# A Nanobody Against Acylphosphatase, Edit by Edit

An arginine on a helix of Sophophora acylphosphatase anchored the site explored here, which combined positive charges with hydrophobic side chains. The binder was a 125-residue nanobody, numbered sequentially along its chain rather than by an antibody scheme. All structures and binding outcomes were computed predictions, not measurements.

Target sequence: MTSQETQTEGERRRVTLPSSTPDKGTPSKKGSEEPNRISNTEFQKRVTSDRSDEPVFSCQFEVFGIVQGVSFRMYTLRRAQKLGVRGWCKNTNENTVKGEIQAHRHSFESMRLWLKHTGSPTSRIDKCIFSETTELSEFTFTNFSIVVD

Starting nanobody: EVQLVESGGGLVQPGGSLRLSCAASGVTFSPDLMGWFRQAPGKGREFVATHDVFDGSDRTNYADSVKGRFTISRDNAGNSVYLQMNSLRAEDTAVYYCLFVDFGTPPSPSSGFYWGQGTQVTVSS

Here is the predicted structure of the unmutated complex.
Amino acid sequence: MTSQETQTEGERRRVTLPSSTPDKGTPSKKGSEEPNRISNTEFQKRVTSDRSDEPVFSCQFEVFGIVQGVSFRMYTLRRAQKLGVRGWCKNTNENTVKGEIQAHRHSFESMRLWLKHTGSPTSRIDKCIFSETTELSEFTFTNFSIVVD
Amino acid sequence: EVQLVESGGGLVQPGGSLRLSCAASGVTFSPDLMGWFRQAPGKGREFVATHDVFDGSDRTNYADSVKGRFTISRDNAGNSVYLQMNSLRAEDTAVYYCLFVDFGTPPSPSSGFYWGQGTQVTVSS
């Protein structure tokens, strides 16, 4: 399984995406299989818009291995800040690091690759588990933060 | 327009070696991450190796199934990434794709992920 294959539905599947307008004459979200949707009429606009018009993707994560005591959370914060990822991370009592990330597609995928395969310089990642990815219309965090207990 | 072209695939016997290359053209940025992924028939695309230089990093990482046998490297002066594959096994048979990631701030339609078209590696006796 690749980090890419979460099939974030980044896109609706209708190629026709006819540059239909961004508004909807008919709000036919449905149906079907979703994803979809690019809203009936806005494909062209979404392709050309800045990053703030793109959907936000969200998942939780937990990283296993030698990931505490190796500055993992600090490097996660730095990388998240550079990529525009919002959310949080924390050390657990089971010697793992867990958290949540929200970002537009490109940053989201980059952050997941880093969490799963790279980590901080002295860390060793044995595995990284992600929850199912969800799509949000807007961020629900204002930044990325380290949660301490 | 950025285009990535893999080369170096082919048919090889178990235990053999191949070196894959991925050359980028049309690139006006320095990639933050370069990597290799593979897809065997009937399966999803799977991580093989990455070299991450974002934010001053210089880390390589490998899937457990290839550690010790595969080595990723990149051209210091150019936009090429390589995968040296030694001690090949039948389960390494797949189409191999290179990936370049740029986290700059270009206008949208240039997303930050660029995939090559793939090169076939077949390990068979």

In the starting model, the binder's CDR2 formed salt bridges from D52 to target R79 and from D55 to target R78, while its R59 hydrogen-bonded to the backbone of target T118, G119 and S120. Framework residues F37 and F47 rested against target L113 and H117, and CDR3 lay over target L83 and H106. This design was the first running best.

## P109→N

With P109→N present, the binder's predicted hold on the target loosened greatly. This CDR3 proline had no steady target contact, yet the asparagine variant could not be placed with confidence. Proline restricts the backbone, so it may have been shaping the loop.

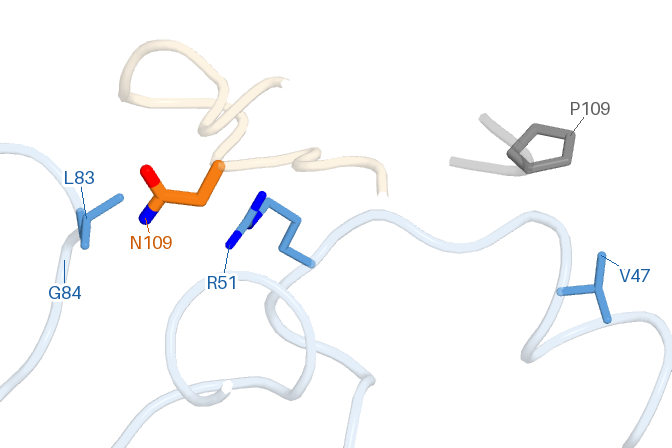
P109→N laid onto the earlier pose near target V47, R51, L83 and G84, with the old side chain gray, the new one orange and target residues blue. In every panel, a dashed line is a polar contact in that particular model; the text goes by what most predictions agree on, which may be fewer bonds.

## P109→L

The bottom line on P109→L was far poorer predicted binding. Leucine offered a hydrophobic side chain, but again no reliable pose emerged. Apparently, being nonpolar was not enough to replace proline.

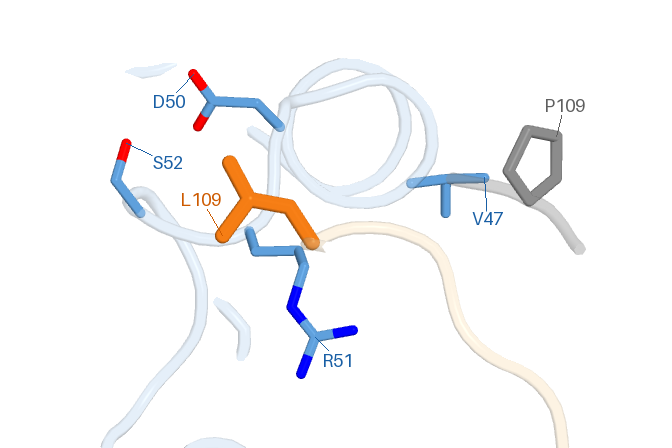
P109→L laid onto the earlier pose, with target V47, D50, R51 and S52.

## G112→T

For G112→T, the computed call was worse. The CDR3 glycine had only grazed target H106, and threonine left the pose uncertain. Its branched side chain may have crowded the loop or disfavored a bend that glycine allowed.

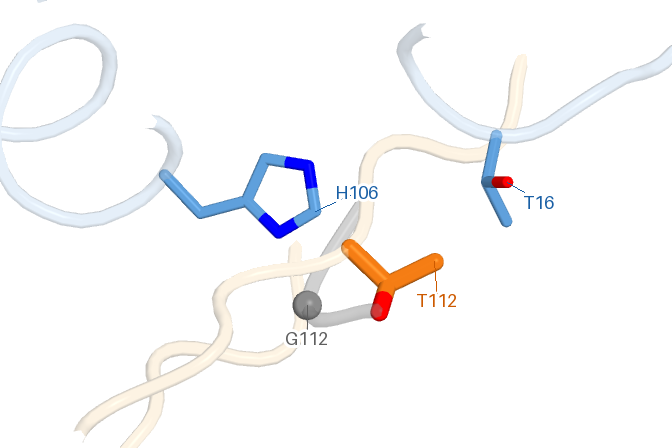
G112→T with target T16 and H106.

## D55→G

The D55→G variant was predicted to bind far worse. The CDR2 aspartate had paired with target R78 and lain against K82, while the glycine variant found no dependable placement. Losing a negative charge beside two positive residues was a likely cause, though added flexibility could have contributed.

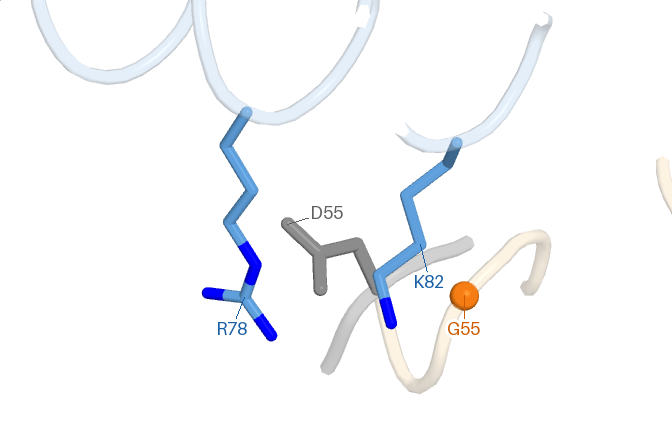
D55→G with target R78 and K82.

## F54→W + F103→A

Once F54→W + F103→A was in place, the modeled hold weakened. F54 in CDR2 had covered target R79, K82 and L83, and F103 in CDR3 had covered L83 and H106. With one ring enlarged and the other removed, the pose became unreliable, and neither edit could be blamed individually.

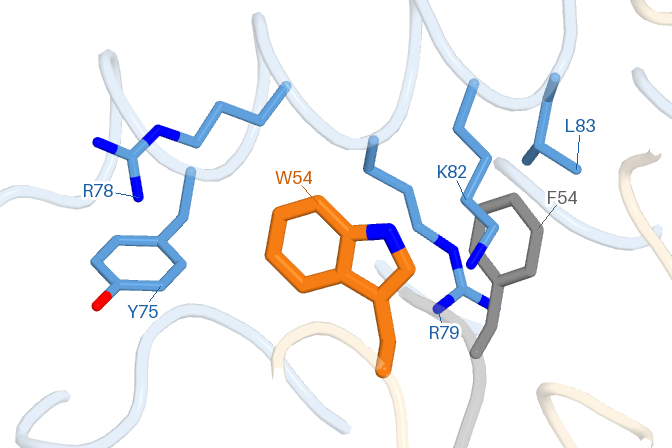
F54→W with target Y75, R78, R79, K82 and L83.

## F54→T

F54→T came down to much poorer predicted binding, with no convincing pose. Arginine and lysine have hydrocarbon stems beneath their charged tips, and phenylalanine could span those of target R79 and K82 along with L83. Threonine was probably too small and polar to do so.

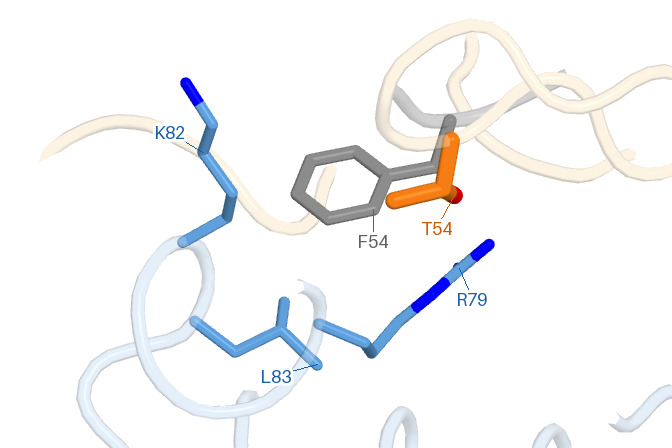
F54→T laid onto the earlier pose, with target R79, K82 and L83.

## G112→R

The prediction for G112→R was worse binding. Glycine's faint contact with target H106 gave way to an unresolved pose. Arginine differs from threonine in charge and shape, so their shared result suggested that a side chain itself was the burden.

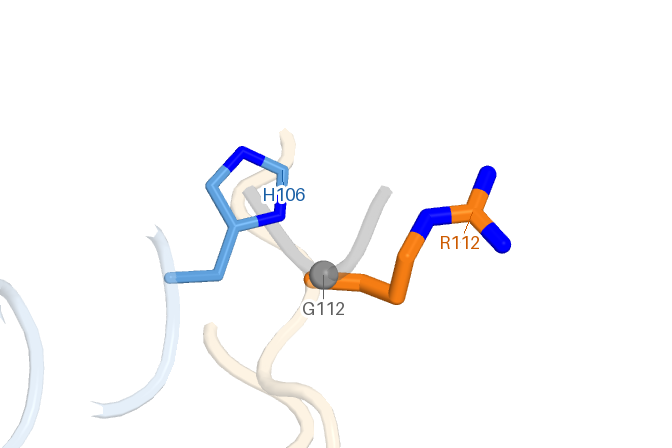
G112→R with target H106.

## G112→N

The G112→N variant bound far worse in the model and could not be positioned reliably. Asparagine often tolerates the unusual backbone angles of glycine, so limited room near target H106 was a plausible, though unproven, explanation for all three substitutions.

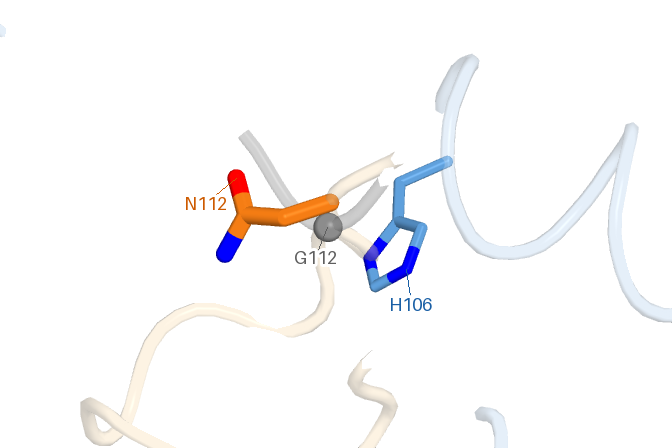
G112→N laid onto the earlier pose, with target H106.

## V53→S

With V53→S, the binder's expected grip slackened. This CDR2 valine had no consistent target contact, so contacts did not explain the serine variant's doubtful pose. Valine may have supported its interface neighbors, D52 and F54.

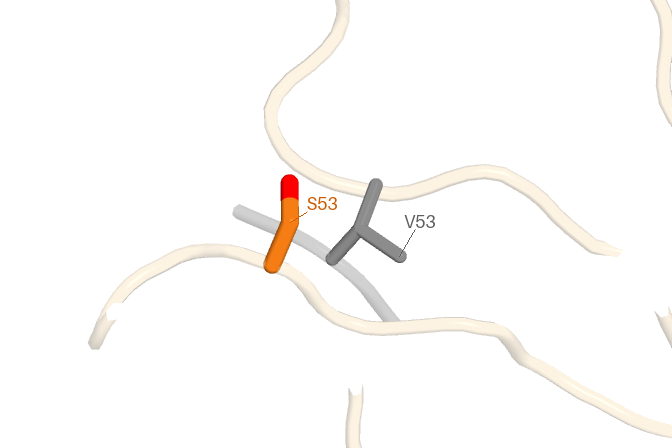
V53→S, with no target residue close enough to be drawn.

## L99→R

The upshot of L99→R was far poorer predicted binding. This leucine at the base of CDR3 had lightly touched target L113, and arginine yielded no trustworthy pose. Burying a charge beside that hydrophobic residue was probably costly.

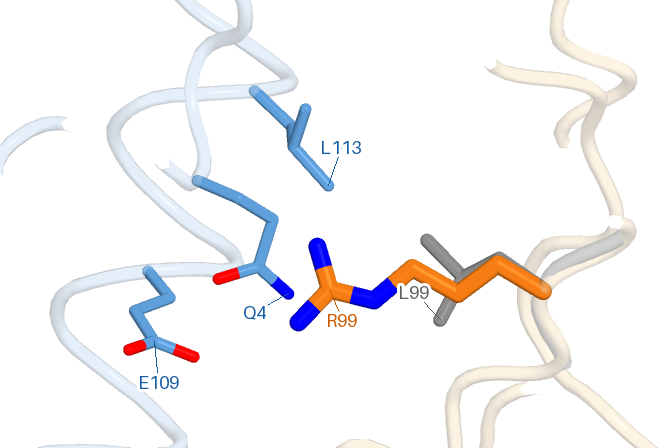
L99→R laid onto the earlier pose, with target Q4, E109 and L113.

## V101→I

On V101→I, the computed call was better. In CDR3, valine had brushed target H106 and S110, whereas isoleucine brushed target S110 and L113. The pose shifted, and binder P109 gained contact with target H104. The extra carbon may have helped by reseating the loop, since its own contacts stayed light. This design became the running best.

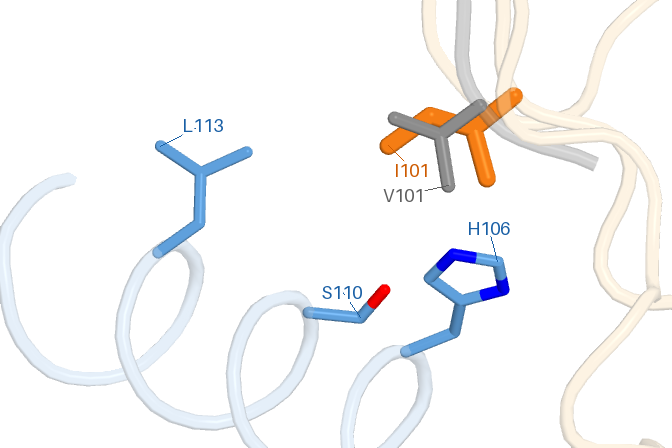
V101→I with target H106, S110 and L113.

## P109→H + S110→L

The P109→H + S110→L variant was predicted to bind better than the running best. After the previous shift, binder P109 had lain against target E54 and H104, with a backbone hydrogen bond to H106. The pose now moved again, and histidine hydrogen-bonded to the backbone of target Q81, K82 and G84 while resting on L83 and G84. Helix ends expose backbone carbonyls, which suit such a donor.

The binder's S110 had skimmed target H106, whereas its replacement had no steady contact at this stage. Binder G104 also gained a backbone hydrogen bond to target K82. The gain belonged to the pair of edits, and both were carried forward with I101 as the running best.

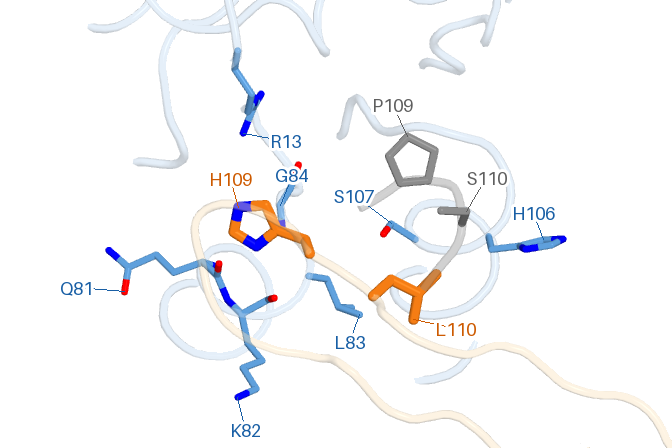
P109→H + S110→L, with the old binder laid onto the new pose beside target R13, Q81, K82, L83, G84, H106 and S107.

## H109→N

When H109→N was introduced, the predicted hold loosened sharply. Histidine's contacts with target Q81 through G84 vanished, asparagine made no lasting ones, and the binder adopted a different pose. Asparagine can also donate hydrogen bonds, so histidine's reach and flat ring probably mattered. The running best kept H109.

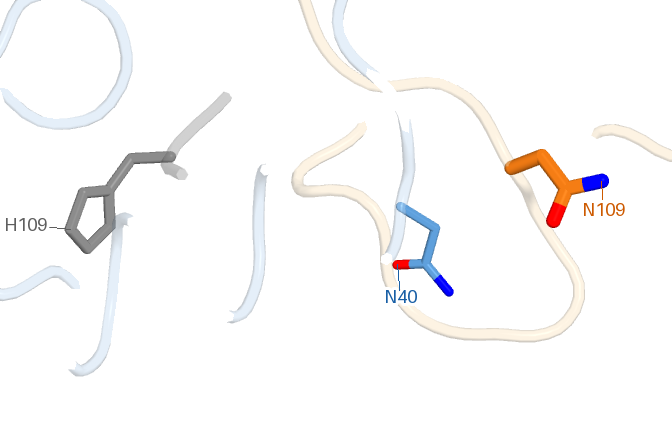
H109→N, with the old binder laid onto the new pose and target N40 drawn.

## F113→H

The net result of F113→H was far poorer predicted binding. The CDR3 phenylalanine had rested on target H106, and the histidine variant had no credible pose. A smaller, more polar ring may have packed less well or destabilized the loop.

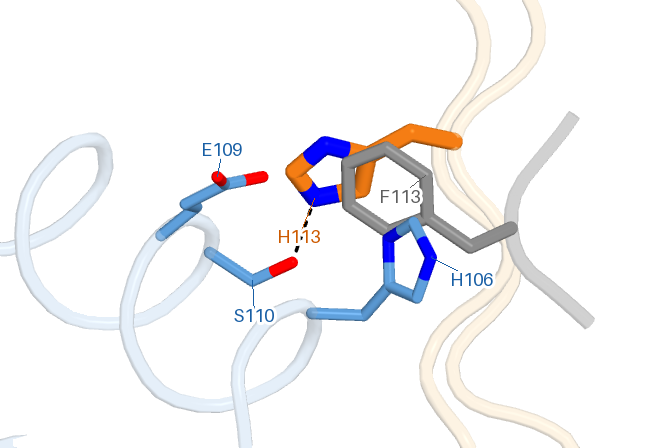
F113→H with target H106, E109 and S110.

## F103→Y

For F103→Y, the modeled verdict was better. In the running best, this CDR3 ring lay against target R79, K82 and L83. Tyrosine kept all three contacts and added a hydrogen bond to R79, which likely explained the gain. The edit was retained.

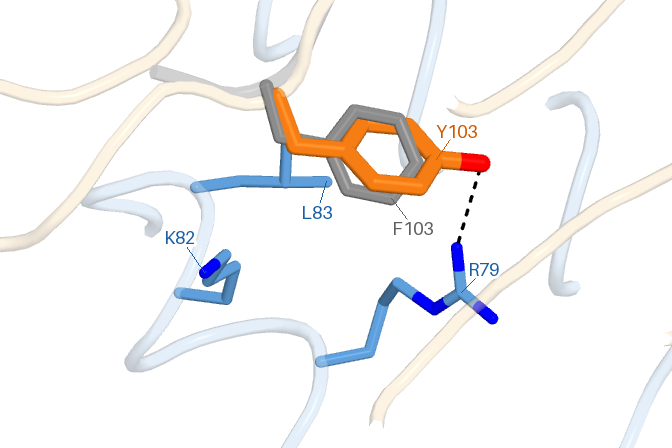
F103→Y, with the old binder laid onto the new pose beside target R79, K82 and L83.

## The final design

The best design overall carried V101→I + F103→Y + P109→H + S110→L, all in CDR3. It was predicted to bind far better than the start, with a confidently modeled interface in which binder L110 now touched target L83 and H106.

Final nanobody: EVQLVESGGGLVQPGGSLRLSCAASGVTFSPDLMGWFRQAPGKGREFVATHDVFDGSDRTNYADSVKGRFTISRDNAGNSVYLQMNSLRAEDTAVYYCLFIDYGTPPSHLSGFYWGQGTQVTVSS

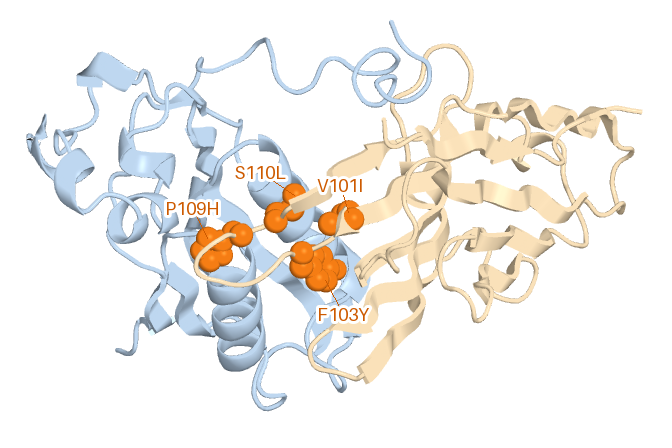
The final complex, with the target pale blue, the binder pale orange and side chains that differ from the start as orange spheres.

## What this target wants

The predictions favored meeting target R78, R79, K82 and L83 with acidic and aromatic side chains: binder D52 and D55 for salt bridges, F54 for packing, and Y103 for packing plus a hydrogen bond. They also favored binder H109, tested alongside L110, at the helix end, F113 against target H106, and hydrophobic L99 and I101 near target L113. Binder F37, F47 and R59 held their contacts but were never varied.

On the binder, the predictions argued against removing the charge at 55, placing small polar residues at 53 or 54, and putting arginine at 99 or histidine at 113. They also disfavored asparagine or leucine at 109, and every tested replacement of G112.